Biochemist: The target is a LytR/AlgR family DNA-binding response regulator from Thomasclavelia: MYNITIIDDNQQDLNYIFSLINNYCQINKHEVKIQCCNDPLQIKDLINQDLIFLDIDMPSINGIQFATTLSNNTIVIFITNMEHLVFDSFKVHPFDFIRKSQMNKELSYTLKAVFNLIDEKNKYLILKIKQGKVKIKINDILFCETTDHITTIYTINELFQVRKSLKEIMMMIQSNKFFHINKSYYVNLEYVKVYDRKKIIMYNDKIISIGKNKYHLFLQRYLS

The starting nanobody, our first reference, is: EVQLVESGGGLVQPGGSLRLSCAASGFTSSDSYDIHWVRRAPGKGEELVARLYASEGDTYYADSVKGRFTISADISKNTAYLQMNSLRVEDTAVYYCARYEFTRSSPGIFEYTEHWGQGTLVTVSS

Predicted structure:
Amino acid sequence: MYNITIIDDNQQDLNYIFSLINNYCQINKHEVKIQCCNDPLQIKDLINQDLIFLDIDMPSINGIQFATTLSNNTIVIFITNMEHLVFDSFKVHPFDFIRKSQMNKELSYTLKAVFNLIDEKNKYLILKIKQGKVKIKINDILFCETTDHITTIYTINELFQVRKSLKEIMMMIQSNKFFHINKSYYVNLEYVKVYDRKKIIMYNDKIISIGKNKYHLFLQRYLS
Amino acid sequence: EVQLVESGGGLVQPGGSLRLSCAASGFTSSDSYDIHWVRRAPGKGEELVARLYASEGDTYYADSVKGRFTISADISKNTAYLQMNSLRVEDTAVYYCARYEFTRSSPGIFEYTEHWGQGTLVTVSS
């Protein structure tokens, strides 16, 4: 189930955006909970929302400014008549920017793409560890490191050690966002901070060598 | 109180036509109608058949009915219609009209409540 909020001070636009999203979800059998807000200053928090559709041109607060108050984990799509503000919107890293005049044509493509992102973000790896079973969010994994039949999975919060080969872990993850950078490391490309021809540096400052003949394939995957 | 009443169902032979009506009462006239038809065949789940957002003129049709069914509305009569042509046995179902209403759930937060009619039976048999 997806939790969605639509924020727009114009009631006609709220009703229409709801209609388009609800229609897409009914056709594609997506289970959704959609709520609407016509006064963003009344909102207490949006912590449980997967996706926010947000107008920029609102009298009480600018939508870009409002987006700066949202959690980094909240996905934002702007739908607005203020198309000249697309470059200003980049500072809040929206998933997409949709013109209201084109939303009937563009919204279904954006919904398909964003629901795929949400589904991928919520995928889990279920593993047996020493303490019992653990459910690891794949998108939280920075990299996996193998030593002597033990694979260590480094996440944003903690690490887990499992008695599985790196190949077994790679087959369980099966994500195009991960790259087998050398024989000992399987890395999440979203957490690469810096790279050169010989190495990558992860956001946790781990330095990992780029394996023999892997640089061009790494670039192809990282820059796509 | 919001009410939706379907009519126009019945028994028809394959290739025939029917026109369903959905009369609405208790709605305040507004600049948008989000009206749709859903059908439930015996032993099957529901299928969104057609949808009309009247203020923008946008329509949707399920692939199974595209080219054969037409949704329309007469705002002055507060009535929606589903014209069903070239009917097939697989179109046999109870047809419901539905409309969303905008309701306040908490300060600054609104949700849409779906209102349904009682349904009208369409039987297509040779």

Where do they meet?

Structural biologist: Numbering sequentially along each chain, all three CDRs meet a helical face running from target Gln11 to Ile27. CDR3 also pairs with a target strand at Cys36. These structures and binding outcomes are all computed, not measured.

Biochemist: Binder Tyr53 in CDR2 lies against target Asn15, Tyr16 and Ser19 and hydrogen-bonds to the Tyr16 backbone. Tyr100 in CDR3 touches target Phe18 and hydrogen-bonds to Asn22 and Gln26. Is binding enhanced by Tyr53Phe + Tyr100Ile?

Structural biologist: No, predicted binding is diminished, and no reliable pose emerges. Both hydroxyls and one ring go, so neither mutation can be blamed alone.

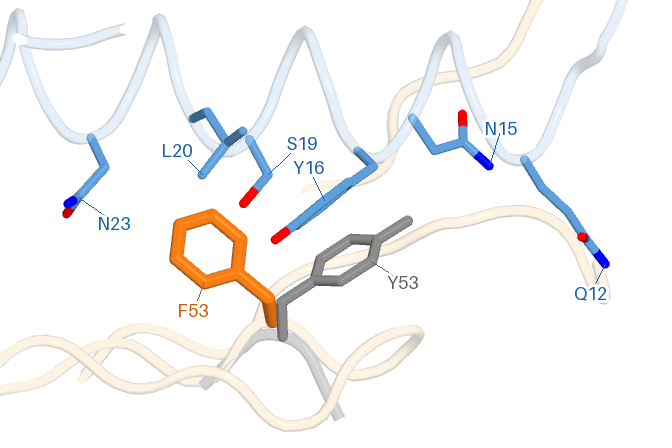
Tyr53Phe overlaid on the reference pose, with the old side chain gray, the new one orange and target residues, including Asn15, Tyr16 and Ser19, blue. Here and below, any dashes link polar atoms that lie close in one sampled model; the discussion ignores those that don't recur across predictions.

Biochemist: Asp31Thr + Tyr53Asn changes that CDR2 tyrosine and a CDR1 aspartate that grazes target Gln12. Should it go into affinity maturation?

Structural biologist: No, it seems to undermine predicted binding. The placement is uncertain. Asparagine probably cannot cover the helix as a ring does, though Asp31Thr may contribute.

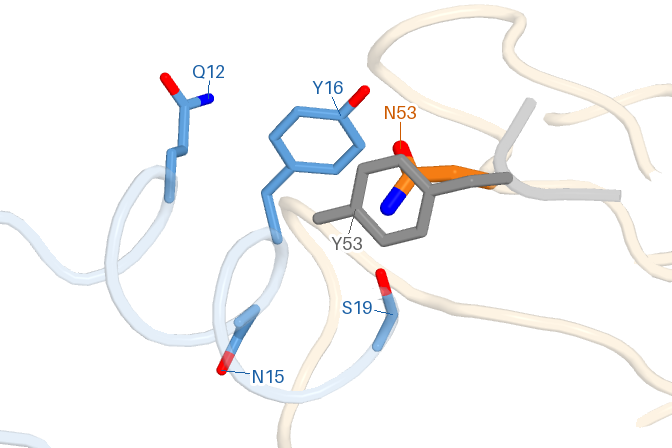
Tyr53Asn beside target Asn15, Tyr16 and Ser19.

Biochemist: Does Tyr53Thr + Tyr100Ala, replacing both of those helix-facing tyrosines, bind less well than the reference?

Structural biologist: Yes, less well in the prediction, with no dependable pose. Two small side chains may leave gaps against the helix.

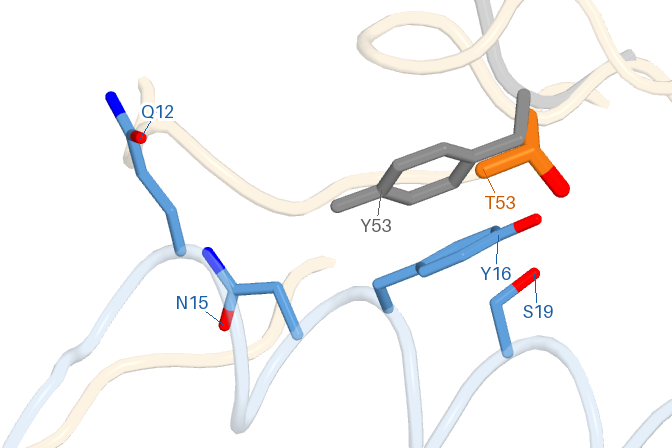
Tyr53Thr overlaid on the reference pose near target Asn15, Tyr16 and Ser19.

Biochemist: Tyr100Phe alone removes the hydroxyl that bonds to target Asn22 and Gln26. Is binding enhanced?

Structural biologist: No, computed binding is diminished. There is no trustworthy pose, but those hydrogen bonds may matter in this background.

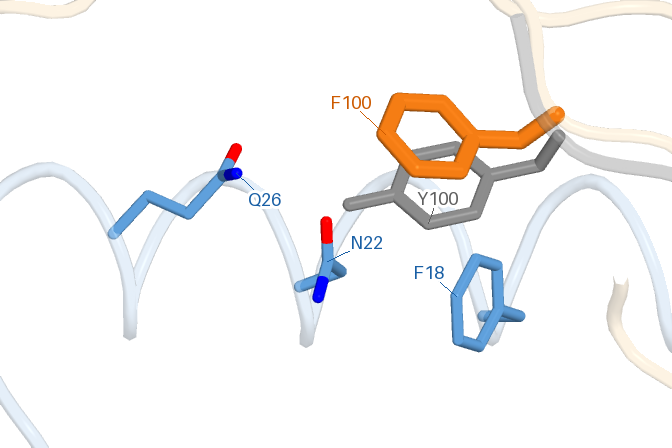
Tyr100Phe overlaid on the reference pose near target Phe18, Asn22 and Gln26.

Biochemist: Ser32 in CDR1 hydrogen-bonds to target Asn15. Should Ser32Val go forward?

Structural biologist: No, it is expected to undermine binding. The complex is poorly defined, and I suspect a branched, nonpolar group suits the neighboring amide less well than serine does.

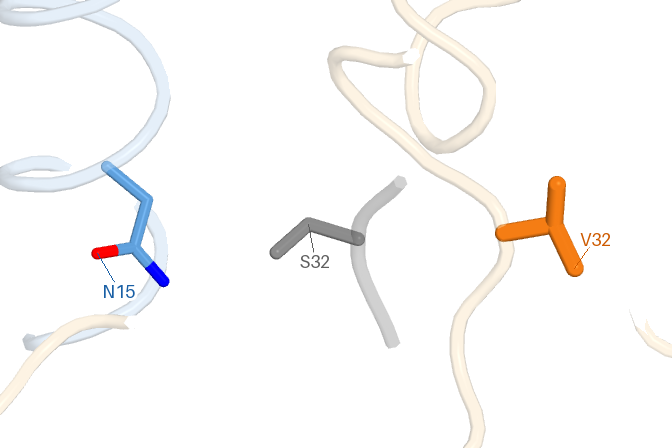
Ser32Val overlaid on the reference pose near target Asn15.

Biochemist: Glu56 in CDR2 rests against target Tyr16. Does Glu56Phe bind less well?

Structural biologist: Yes, it is predicted to, and its placement is unclear. Two rings could stack in principle, but this spot may prefer a flexible, polar side chain.

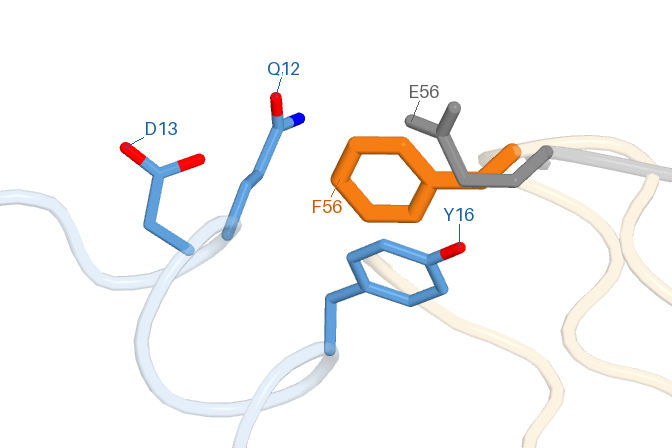
Glu56Phe beside target Gln12, Asp13 and Tyr16.

Biochemist: Is binding enhanced by Glu56Arg, at the same contact with target Tyr16?

Structural biologist: Yes, predicted binding is enhanced, and this becomes the reference. Arg56 keeps that contact and forms a salt bridge with target Asp13, which glutamate probably repelled. Binder Ser32 loses its hydrogen bond to target Asn15, and binder Phe110 its packing against target Cys36.

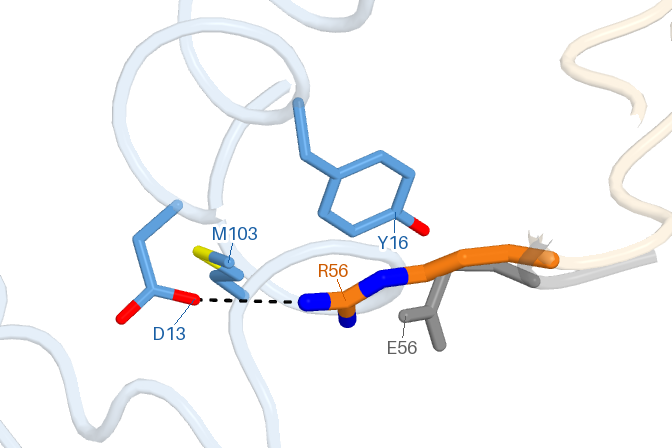
Glu56Arg beside target Asp13, Tyr16 and Met103.

Biochemist: Ile109 in CDR3 now touches target Gln35 and Cys37. Should Ile109Val go into maturation?

Structural biologist: It is optional, since modelled binding seems unaffected, and the reference keeps isoleucine. The shorter valine retains only Gln35, and binder Arg51 stops packing against target Asn22. Those contacts apparently count for little here.

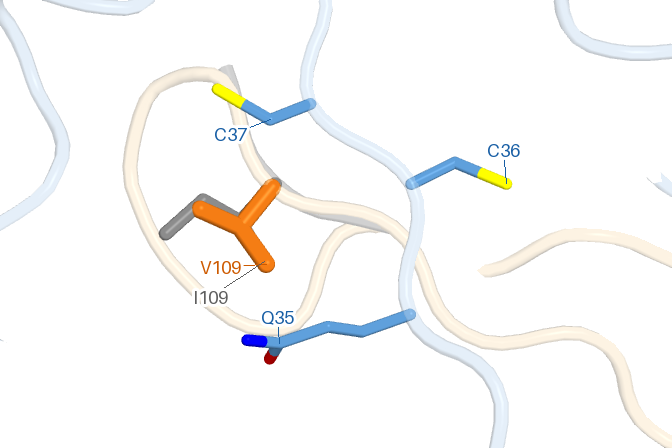
Ile109Val beside target Gln35, Cys36 and Cys37.

Biochemist: Binder Tyr100 now touches target Phe18 and bonds to Asn22, while Arg104 in CDR3 has no lasting target contact. Does Tyr100Phe + Arg104Pro bind less well?

Structural biologist: No, it is predicted to bind better, and both mutations enter the reference. Phe100 lies against Phe18 and Asn22, while Pro104 stays off the target. Framework Leu48 gains contact with target Gln26, and binder Glu111 forms a salt bridge with target Lys33. Proline may stiffen the loop, but it is not isolated here. Tyr100Phe alone fared worse in the starting design, so its effect may depend on context.

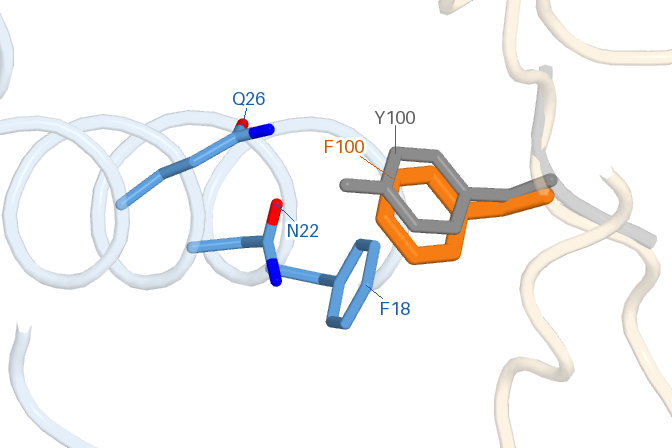
Tyr100Phe beside target Phe18, Asn22 and Gln26.

Biochemist: Tyr112 in CDR3 sits against target Asn15, Phe18 and Cys36, hydrogen-bonding to Asn15. Is binding enhanced by Tyr112Asp?

Structural biologist: No, predicted binding is greatly diminished, and no convincing pose remains. Aspartate probably puts a charge where a ring is needed to span helix and strand.

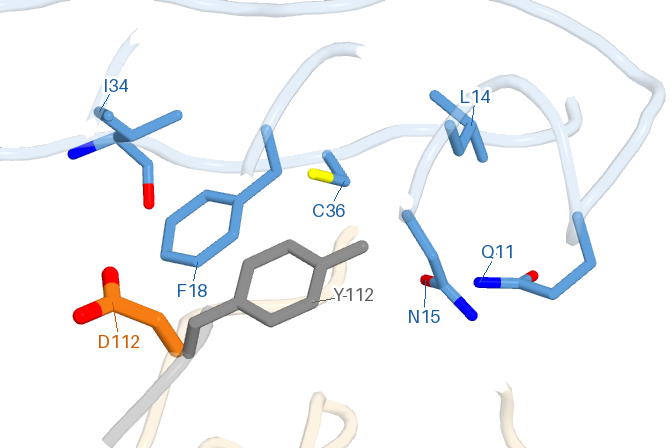
Tyr112Asp beside target Asn15, Phe18 and Cys36.

Biochemist: Thr103 in CDR3 makes no consistent target contact. Should Thr103Pro go forward?

Structural biologist: Yes, it seems to boost computed binding, and it joins the reference. Pro103 only brushes target Gln11, but the backbone of binder Gly108 gains hydrogen bonding to target Asn38. Binder Phe102 shifts from target Gln11 to Asn15, and binder Ile109 leaves target Gln35. Proline restricts the backbone, perhaps favoring a loop shape that fits better.

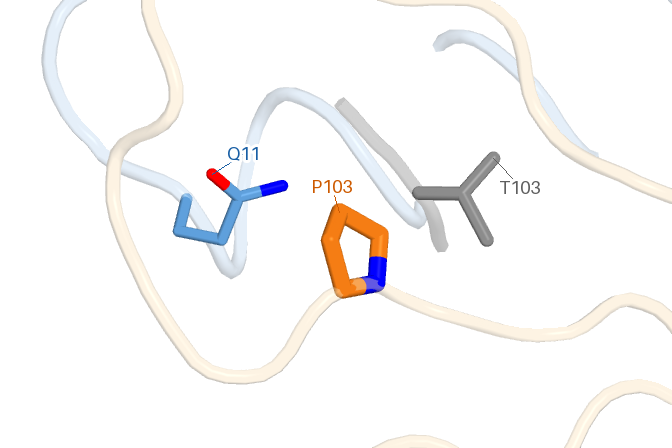
Thr103Pro near target Gln11, with the old binder overlaid on the new pose.

Biochemist: Binder Ser32 now only skims target Asn15. Does Ser32Ile bind less well?

Structural biologist: Yes, less well as modelled. Ile32 finds no stable partner, and binder Tyr112 loses a hydrogen bond to target Gln11, although binder Arg56 recovers its lapsed bridge to target Asp13. As with valine, nonpolar bulk seems unwelcome.

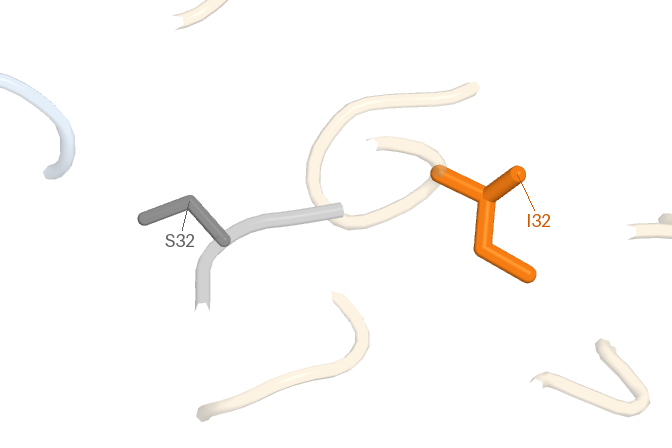
Ser32Ile, with the old binder overlaid on the new pose and no target residue close enough to draw.

Biochemist: Is binding enhanced by Pro103Asn, replacing the proline that brushes target Gln11?

Structural biologist: No, predicted binding is diminished. Asn103 has no persistent contact. Binder Gly108 loses a hydrogen bond to target Asn38, Ile109 its contact with target Ile43, and Glu111 its bridge to target Lys33, though binder His36 gains a bond to target Gln26. That fits proline acting through loop shape.

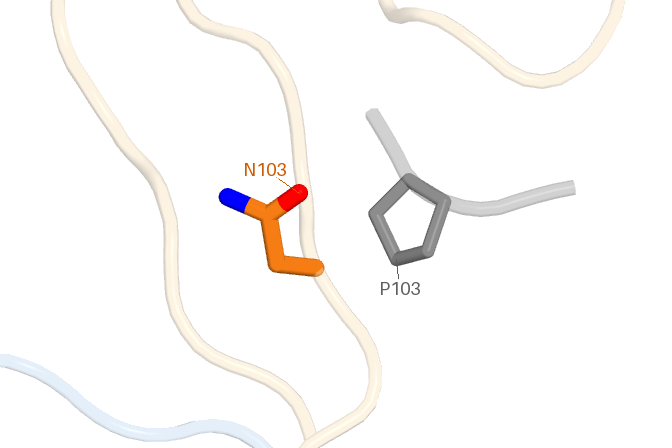
Pro103Asn, with the old binder overlaid on the new pose and no target residue near enough to show.

Biochemist: Asp58 in CDR2 touches and hydrogen-bonds to target Tyr16. Should Asp58Lys go into maturation?

Structural biologist: No, it is expected to undermine binding severely. The pose is unresolved, but lysine cannot accept a hydrogen bond as aspartate does, and it may repel binder Arg56.

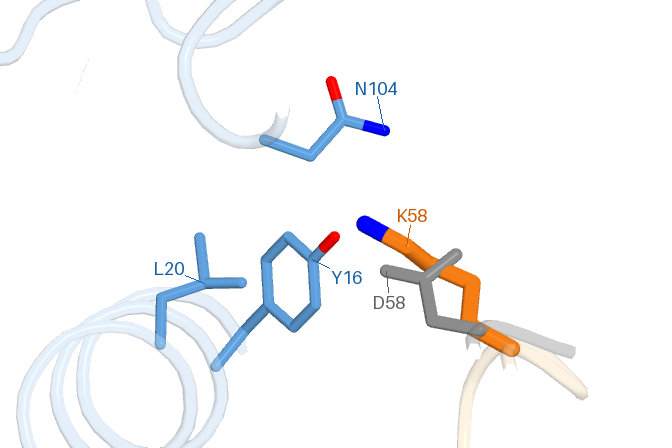
Asp58Lys overlaid on the reference pose near target Tyr16, Leu20 and Asn104.

Biochemist: Phe110 in CDR3 contacts target Leu14 and Cys36 and pairs backbones with Cys36. Does Phe110Leu bind less well?

Structural biologist: Yes, predicted binding is weaker. Leu110 keeps its hold on Cys36 but trades Leu14 for target Asn38. Binder Arg51 swaps its bonds to target Asn22 and Gln26 for Ser19, binder Ile109 moves from target Ile43 to Gln35, and binder Arg56 regains target Asp13. The ring's reach to Leu14 may help seat the whole nanobody.

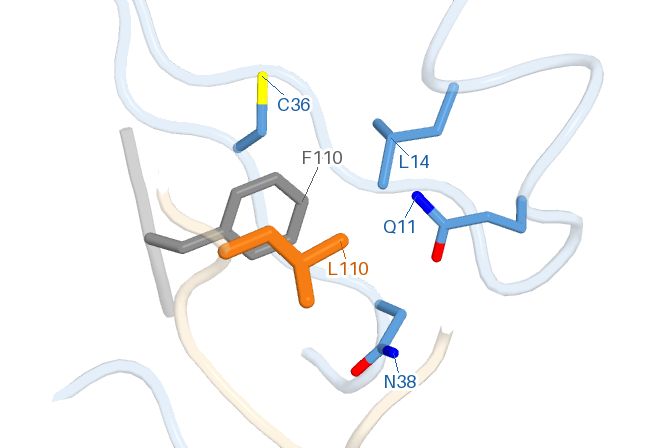
Phe110Leu beside target Leu14, Cys36 and Asn38.

Biochemist: Binder Tyr112 now hydrogen-bonds to target Gln11 and Asn15 while resting against Asn15, Phe18 and Cys36. Is binding enhanced by Tyr112Lys?

Structural biologist: No, computed binding is sharply diminished. Lys112 retains only Phe18. Binder Arg51 loses its bonds to target Asn22 and Gln26, while binder Ile109 regains target Gln35. With either charge faring badly, the likely problem is losing tyrosine's ring and hydroxyl.

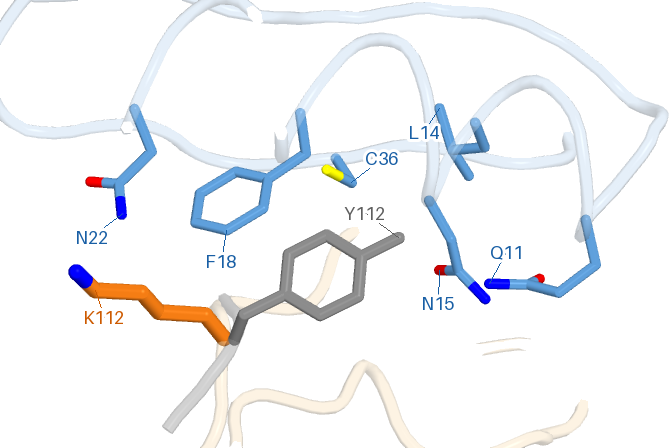
Tyr112Lys beside target Gln11, Asn15, Phe18 and Cys36.

Biochemist: Which design ranks highest overall?

Structural biologist: Glu56Arg + Tyr100Phe + Thr103Pro + Arg104Pro, which has a confidently modelled interface and far better predicted binding than the start: EVQLVESGGGLVQPGGSLRLSCAASGFTSSDSYDIHWVRRAPGKGEELVARLYASRGDTYYADSVKGRFTISADISKNTAYLQMNSLRVEDTAVYYCARFEFPPSSPGIFEYTEHWGQGTLVTVSS

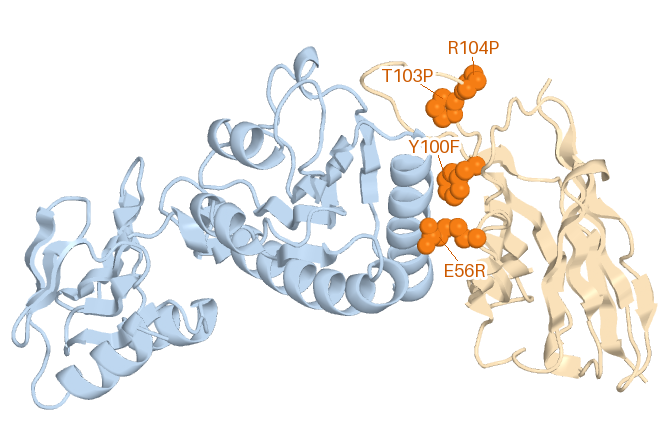
The final complex, with the target pale blue, the binder pale orange and side chains that differ from the start as orange spheres.

Biochemist: What does this target want from a binder?

Structural biologist: The predictions favor aromatic rings along its helix, supported by polar contacts. Binder Tyr112 spans helix and strand, Phe110 reaches target Leu14, and a ring at binder position 100 covers target Phe18, with phenylalanine favored only in the company of Arg56 and Pro104. Binder Tyr53 looks worth keeping, though it is never changed alone.

Around target Tyr16, they favor aspartate at binder position 58 and arginine at 56, even though its salt bridge comes and goes. In CDR3 they favor proline at 103, and possibly 104, apparently to position the backbone along target Cys36 to Asn38. Binder position 109 accepts isoleucine or valine.

They disfavor branched hydrophobic residues at binder position 32, phenylalanine at 56, leucine at 110 and, most strongly, lysine at 58 or a charged replacement for Tyr112.